Nanobody design against a bacterial thioredoxin-like protein

The target is a thioredoxin-like fold domain-containing protein from bacteria.

Target sequence: MKIQVLGPGCARCKQLTANAQKAVMELDLDATVEKVEDLHEMMKYRVLSTPALVVDGTVKSLGRVLTPEAIKDLLRA

Starting nanobody, numbered sequentially along the chain: QVQLVESGGGLVQAGDSLTLSCAASGRTDSIYFMGWFRQHPGKEREFVASILWDDGFTYYADSVKGRFTISRDDVKNMVYLQMNSLKPEDTAVYYCAANSLNTPTKRSSKYNYWGQGTQVTVSS

Structure prediction before any mutation:
Amino acid sequence: MKIQVLGPGCARCKQLTANAQKAVMELDLDATVEKVEDLHEMMKYRVLSTPALVVDGTVKSLGRVLTPEAIKDLLRA
Amino acid sequence: QVQLVESGGGLVQAGDSLTLSCAASGRTDSIYFMGWFRQHPGKEREFVASILWDDGFTYYADSVKGRFTISRDDVKNMVYLQMNSLKPEDTAVYYCAANSLNTPTKRSSKYNYWGQGTQVTVSS
Repeated sequence: MKIQVLGPGCARCKQLTANAQKAVMELDLDATVEKVEDLHEMMKYRVLSTPALVVDGTVKSLGRVLTPEAIKDLLRA
Repeated sequence: QVQLVESGGGLVQAGDSLTLSCAASGRTDSIYFMGWFRQHPGKEREFVASILWDDGFTYYADSVKGRFTISRDDVKNMVYLQMNSLKPEDTAVYYCAANSLNTPTKRSSKYNYWGQGTQVTVSS
């Protein structure tokens, strides 16, 4: 499983990254969490709002800092 | 290579506090996570706490949440485990560990570097 946080590296982006890392740890998933801060890479997902959460190439959230609990619910679905 | 050295273990009574220290040396710029595991007699190592090197985000096992606090000093390359309200069931060998992989995990098999262990004994 590959989890990506898209955004320019602002405080909201950092918090979403930390929340995703916490969710992965709590679910004990074999997943990577990475930041995508390069504009060209972000354009491939055609996201208009940051931070964005992308799971295995699929955009799951836009413009929100999801709680670890909300992310866990997304990763279970 | 990264070398980890634990210190601060000892014998204490239930309800006491103790602080463990972990000194990291070598290629510390490659560390992604640092944390603590513990091993009860005859058991496998179990996760205690971790801290993200970059952002300082912390995670705790349910059994220690609210009693233990992990912290770091980036200048000294130190990680600390403050253990409060100690119980006899906290008796174990405590290991400092580090992970250079970009995988948030409680799994000991994913940690690349380990200290020698320090004994913590909590008498009732």

Every structure and binding outcome here comes from prediction, and none has been measured.

1. What happens when the nanobody takes Ser50Leu and Asp54Ala in CDR2, with Asn102Pro and Thr103Leu in CDR3? The mutant is far superior by the score and becomes the running best. Leu50 rests against target Met25, which serine only grazed. Pro102 hydrogen-bonds to the backbone of target Val33, as asparagine did, and adds packing on Thr32 and Glu34. Leu103 turns a faint touch on target Asp30, Ala31 and Thr32 into firm contact. The added nonpolar packing probably outweighs the loss of Asp54's salt bridge to target Lys35, though no single swap can take the credit.

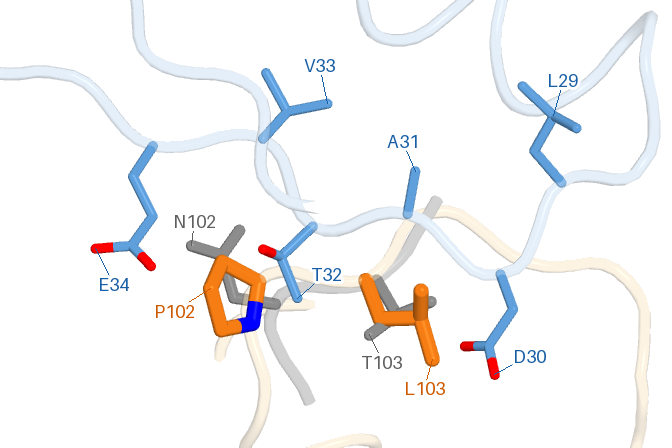
Asn102Pro and Thr103Leu beside target Leu29 through Glu34, with old side chains gray, new ones orange and target residues blue. Only one of the repeated predictions is pictured each time, with dashes for its possible hydrogen bonds; the text follows the consensus of the predictions, so the two can differ.

2. What if CDR3 reverts through Pro102Asn and Leu103Thr while adding Pro104Leu and Ser109Asp? This is expected to reduce affinity sharply. No reliable binding arrangement emerges, so only the old contacts offer clues. Pro104 sat against target Gln21, Val24, Met25 and Val33, spanning a helix and a strand, while Ser109 had no lasting partner. Removing both prolines may loosen the loop.

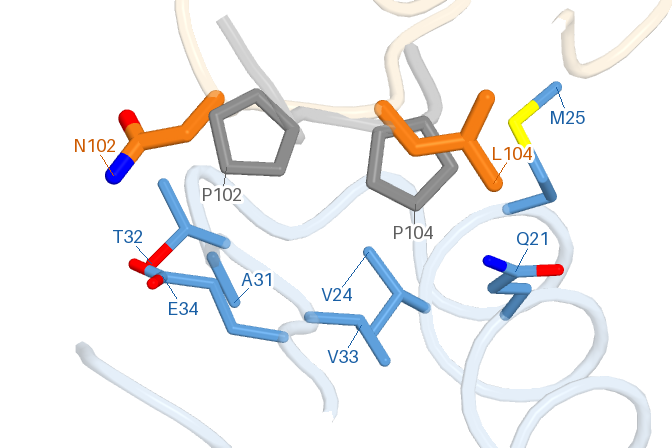
Pro104Leu and Pro102Asn overlaid on the earlier pose, near target Gln21, Met25, Val33 and Glu34.

3. How does Tyr59His in CDR2 fare with Pro104Glu and Arg107Lys in CDR3? By the score it is far inferior, and the nanobody cannot be placed with confidence. Tyr59 lay against target Met25 and Glu26, and Arg107 formed a salt bridge with target Asp28. Glutamate at 104 would bring charge into a largely nonpolar patch, a plausible cost that this combination cannot isolate.

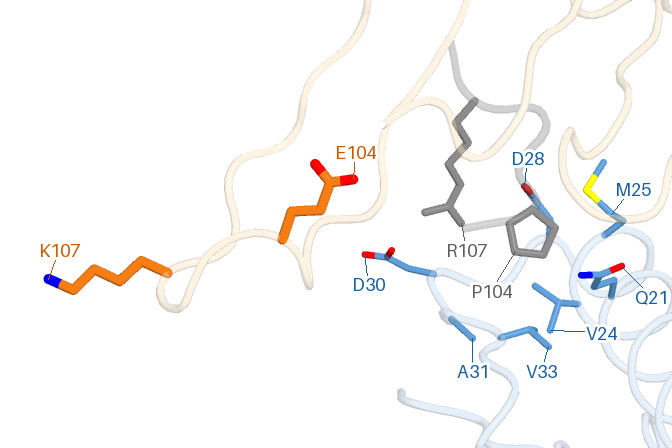
Pro104Glu and Arg107Lys overlaid on the earlier pose, near target Val24, Met25, Asp28 and Val33.

4. Is there room for the larger side chains of Asp55Glu and Phe57Tyr in CDR2, plus Pro104Tyr? Predicted affinity falls steeply, and the pose is uncertain. Asp55 paired with target Lys35, and Phe57 covered Ala18, Gln21, Lys22 and Met25 on the target helix. Their swaps are chemically mild, so suspicion falls on fitting tyrosine into proline's small space, although any of them could contribute.

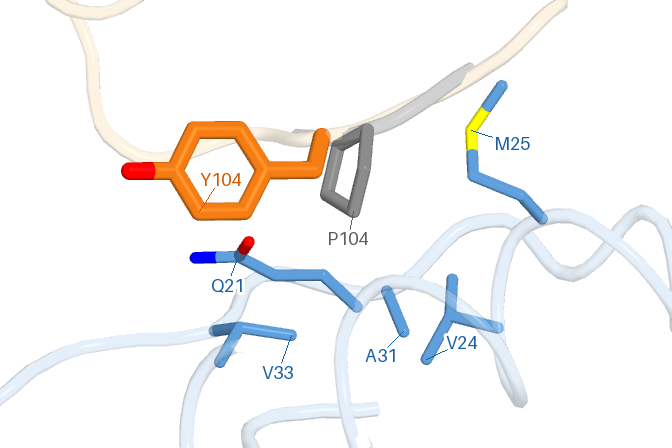
Pro104Tyr among target Gln21, Val24, Met25, Ala31 and Val33.

5. What comes of Phe57Pro with the CDR3 swaps Pro102Val, Leu103Asn and Thr105Ser? The result is far inferior by the score, with no dependable model of the complex. Thr105 only brushed target Met25, but the other swaps remove a ring from the target helix and alter the residues lying along the target strand. Keeping Pro104 is evidently not enough.

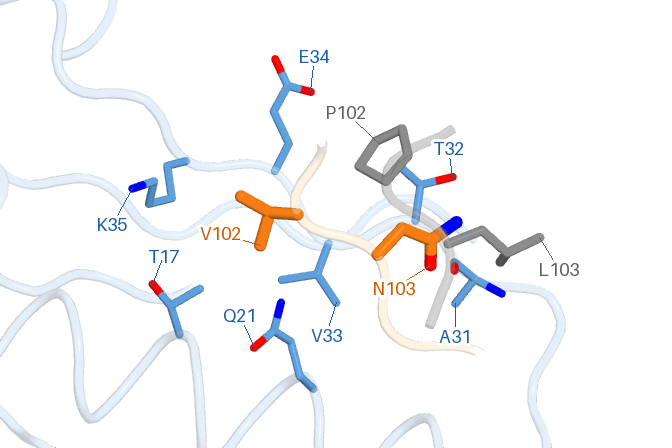
Leu103Asn and Pro102Val near target Gln21 and Ala31 through Lys35.

6. What about reversing a charge with Asp55Lys and dropping a hydroxyl with Tyr59Phe? The pair is expected to enhance affinity, and both swaps enter the running best. Phe59 keeps tyrosine's contacts with target Met25 and Glu26 and adds Lys22, whose long carbon chain can support a ring. Lys55 gives up the salt bridge to target Lys35 without finding a stable partner, and Leu103 slips off target Thr32. Better helix packing may explain the gain, and the salt bridge appears dispensable.

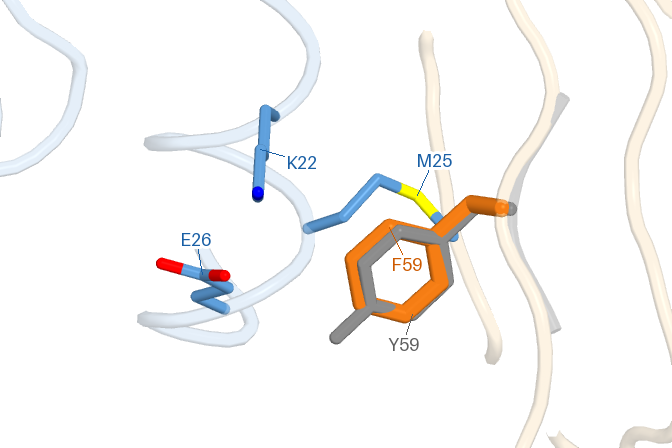
Tyr59Phe beside target Lys22, Met25 and Glu26.

7. Where does Phe33Ala in CDR1 lead, combined with Phe57Ser, Phe59Tyr and Leu103Ile? It gives a mutant that is inferior by the score. Ser57 merely skims target Ala18, where the ring covered much of the helix. Tyr59 loses target Glu26, Ile103 loses target Asp30, and Ala33 no longer grazes target Gln21. Binder Tyr32 gains hydrogen bonds to target Gln21 and Val33, but these apparently cannot repay the lost packing.

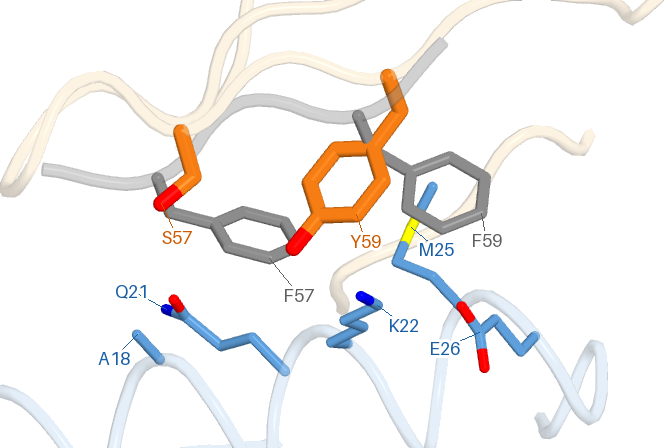
Phe59Tyr and Phe57Ser facing target Ala18, Gln21, Lys22, Met25 and Glu26.

8. How do Phe57Trp and Phe59Gln work together? They are expected to reduce affinity greatly. Despite its size, Trp57 loses target Ala18, and Gln59 keeps only target Met25. Binder Lys55 also ends up near the like charge of target Lys35. Thinner coverage of the helix, perhaps with some repulsion, is a reasonable reading.

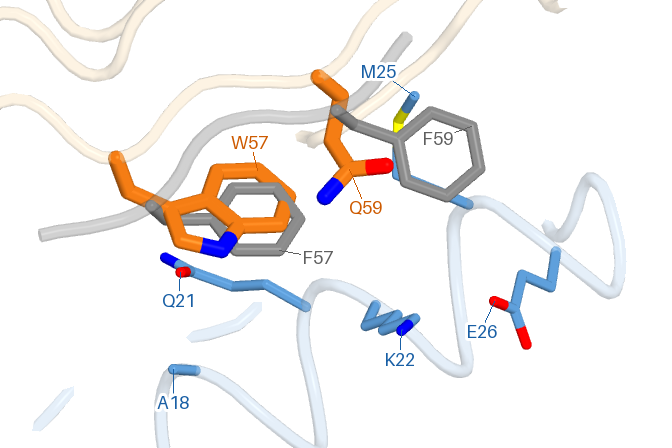
Phe57Trp and Phe59Gln alongside target Ala18, Gln21, Lys22, Met25 and Glu26.

9. And if Phe59Tyr accompanies Pro102Asn, Pro104Leu and Thr105Phe? The score marks this mutant as far inferior, and its placement is unresolved. Pro102 held the target strand at Thr32, Val33 and Glu34, with Pro104 reaching across to the helix. Losing both may again cost CDR3 its shape, though the new bulk at 105 and the hydroxyl at 59 could also matter.

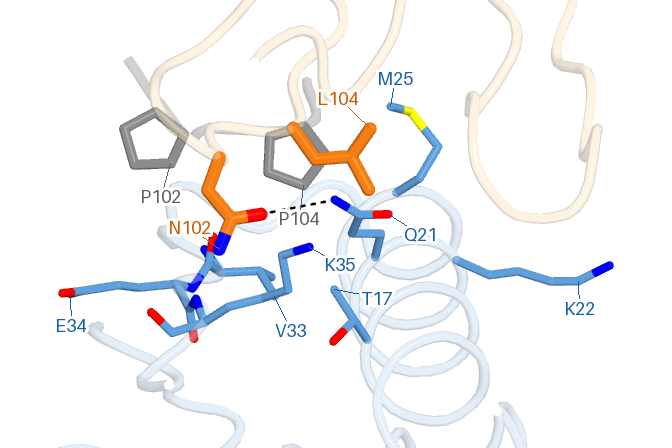
Pro104Leu and Pro102Asn near target Gln21, Met25, Val33 and Glu34.

10. What follows from Phe33Ile, Leu52Ile and Ser100Ala, one swap in each CDR? A large reduction in affinity is predicted, and no trustworthy pose is found. Binder Phe33 and Leu52 only grazed target Gln21, and Ser100 made no consistent contact, so the contacts do not explain this result.

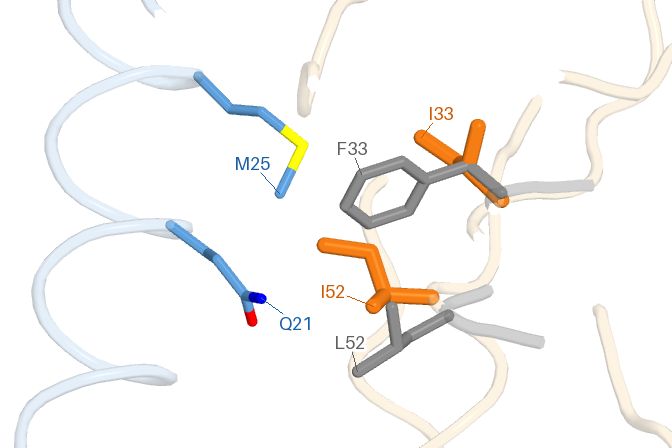
Leu52Ile and Phe33Ile near target Gln21 and Met25.

11. What is the effect of Phe57Arg, Phe59Leu and Thr105Arg? The mutant is far inferior by the score and settles into no convincing complex. Both CDR2 rings that covered target Lys22 and Met25 are gone. The arginines also add positive charge near a helix that carries lysines, which may compound the loss.

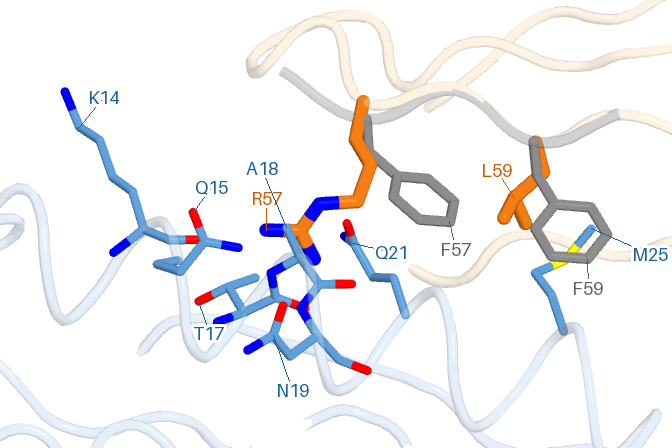
Phe57Arg and Phe59Leu overlaid on the earlier pose, near target Lys14, Ala18, Gln21 and Met25.

12. How does leucine serve throughout, as Phe33Leu, Phe57Leu and Pro104Leu? These swaps are expected to reduce affinity. Leu104 retains the helix contacts and makes a backbone hydrogen bond to target Ala31, but it loses target Val33, as does Pro102's backbone bond. Leu57 scarcely reaches target Gln21, Leu33 has no regular partner, and Lys55 nears target Lys14 and Lys35. Shape seems to matter here as well as nonpolar character.

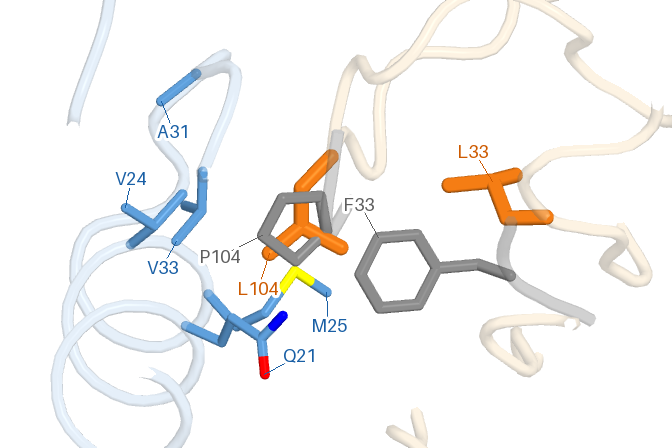
Pro104Leu and Phe33Leu with target Gln21, Val24, Met25, Ala31 and Val33.

13. What if Leu52Ile and Ser100Ala come with Leu103Thr? The score is about level, so the running best stays, although the pose shifts. Thr103 trades packing on target Asp30 and Ala31 for Thr32 and a hydrogen bond to the Val33 backbone. Ile52 settles against target Ala18 and Gln21, while Ala100 stays out of steady contact. These gains may be offset as Phe57 leaves target Gln21 and Met25, and framework Phe47 also leaves Met25.

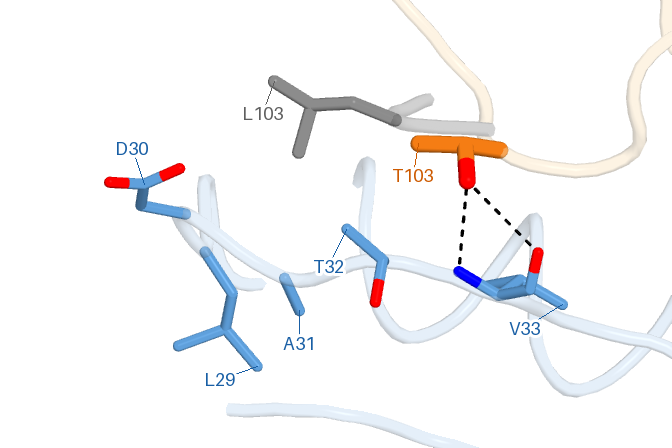
Leu103Thr along target Leu29 through Val33.

14. And what of Phe33Ile, Leu52Ile and Leu103Thr? This mutant is superior by the score and becomes the running best. The pose shifts with the same losses at Phe47 and Phe57, and Ile52 again meets target Ala18 and Gln21. As in mutant 13, Tyr32 reaches target Lys35, and Lys55 lies on target Ala18 and hydrogen-bonds to Asn19. Thr103, however, now adds a backbone-to-backbone bond with target Val33, while Ile33 only brushes target Gln21. Closer strand pairing may explain the gain. Since the same isoleucines appear in mutant 10, the credit belongs to the combination.

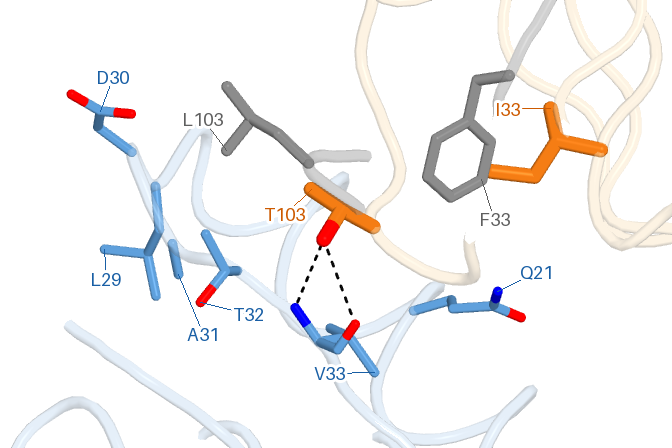
Leu103Thr and Phe33Ile with target Gln21 and Leu29 through Val33.

15. How does this design respond to Lys55Ser, Phe59His and Arg107Asn? Expected affinity is much reduced, and no clear pose remains. Serine is probably too short to copy Lys55's contacts with target Ala18 and Asn19, and histidine is a more polar cover than phenylalanine for target Lys22, Met25 and Glu26. Arg107 hardly met target Asp30, making the CDR2 swaps the likelier causes.

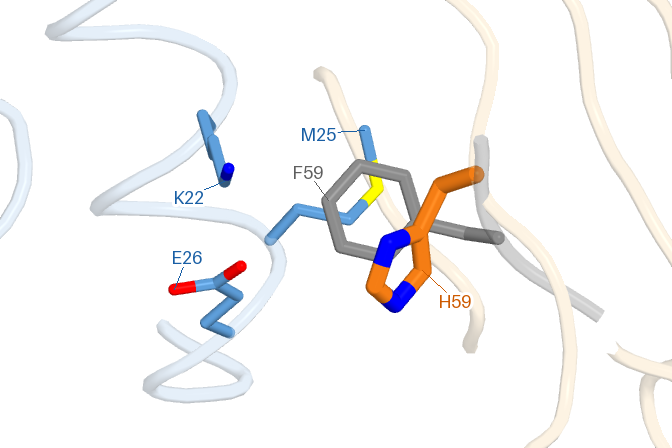
Phe59His beside target Lys22, Met25 and Glu26.

16. What do Tyr32Phe in CDR1, Lys55Val and Arg107Tyr bring? They leave the mutant inferior by the score. Phe32 still leans on target Lys35, and Tyr107 loses only a glancing touch on target Asp30. Val55 keeps target Ala18, but its side chain cannot hydrogen-bond to Asn19, which is the clearest change and a plausible cause.

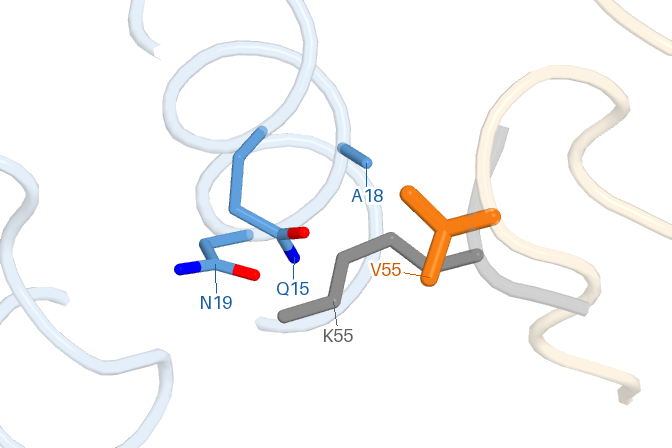
Lys55Val near target Gln15, Ala18 and Asn19.

17. What happens with Tyr32Arg and Phe57Ser? A steep drop in affinity is predicted, with no secure placement on the target. Arginine would put a positive charge where tyrosine rested on target Lys35, and serine offers little to replace the ring on target Ala18 and Lys22. Either swap, or both, could be responsible.

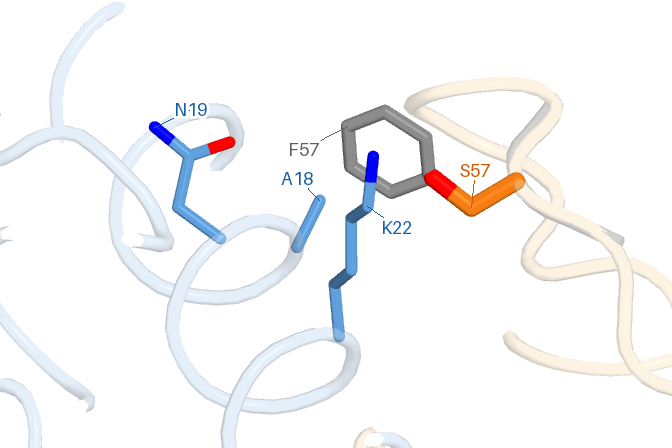
Phe57Ser overlaid on the earlier pose, beside target Ala18, Asn19 and Lys22.

18. How do Ile52Asn, Phe59Tyr, Pro102Asn and Arg107Ser compare with the running best? Together they are far inferior by the score, and the complex is poorly defined. Ile52 covered target Ala18 and Gln21, and Phe59 lay further along that helix. Pro102 sat on target Val33 and Glu34, with its backbone bonded to Gln21. Making these positions more polar probably weakens packing on helix and strand alike.

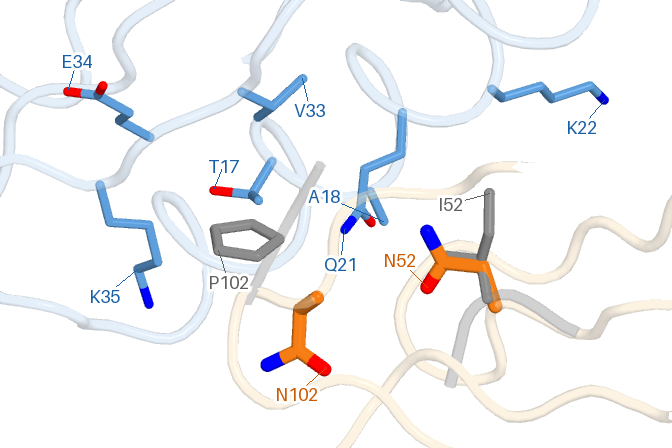
Pro102Asn and Ile52Asn overlaid on the earlier pose, near target Ala18, Gln21, Val33 and Glu34.

The best design overall is mutant 14, which is far superior to the start by the score and has a confidently predicted interface. Relative to the start, it carries Phe33Ile, Ser50Leu, Leu52Ile, Asp54Ala, Asp55Lys, Tyr59Phe and Asn102Pro, with position 103 back at threonine.

Final sequence: QVQLVESGGGLVQAGDSLTLSCAASGRTDSIYIMGWFRQHPGKEREFVALIIWAKGFTFYADSVKGRFTISRDDVKNMVYLQMNSLKPEDTAVYYCAANSLPTPTKRSSKYNYWGQGTQVTVSS

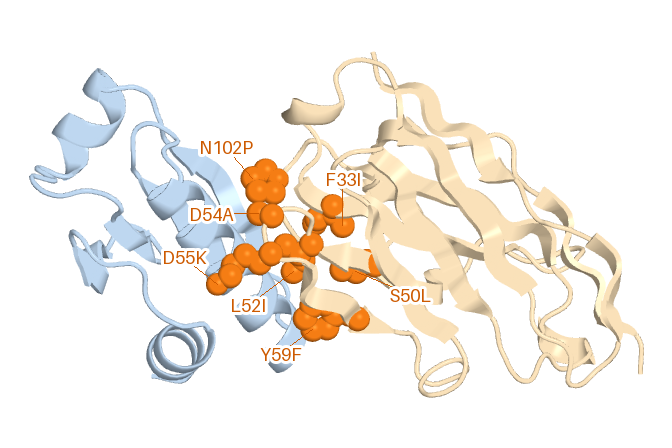
The final complex, with the target pale blue, the nanobody pale orange and side chains that differ from the start as orange spheres.

So what does this target want from a binder? On its helix, the predictions favor nonpolar coverage from CDR2: Leu50 on target Met25, Ile52 on target Ala18 and Gln21, and phenylalanines at 57 and 59 spanning target Ala18 to Glu26. Around that patch, they favor Lys55 reaching target Asn19 and an aromatic ring at binder position 32 against target Lys35. Along the target strand, they favor prolines at 102 and 104 flanking Thr103, which hydrogen-bonds to the backbone of target Val33. The starting salt bridges to target Lys35 appear unnecessary.

The predictions argue against replacing Pro102, Pro104 or Phe57, and against polar side chains at 52 or 59. Because every mutant combines several swaps, these preferences are inferred from recurring patterns, and each may depend on its neighbors.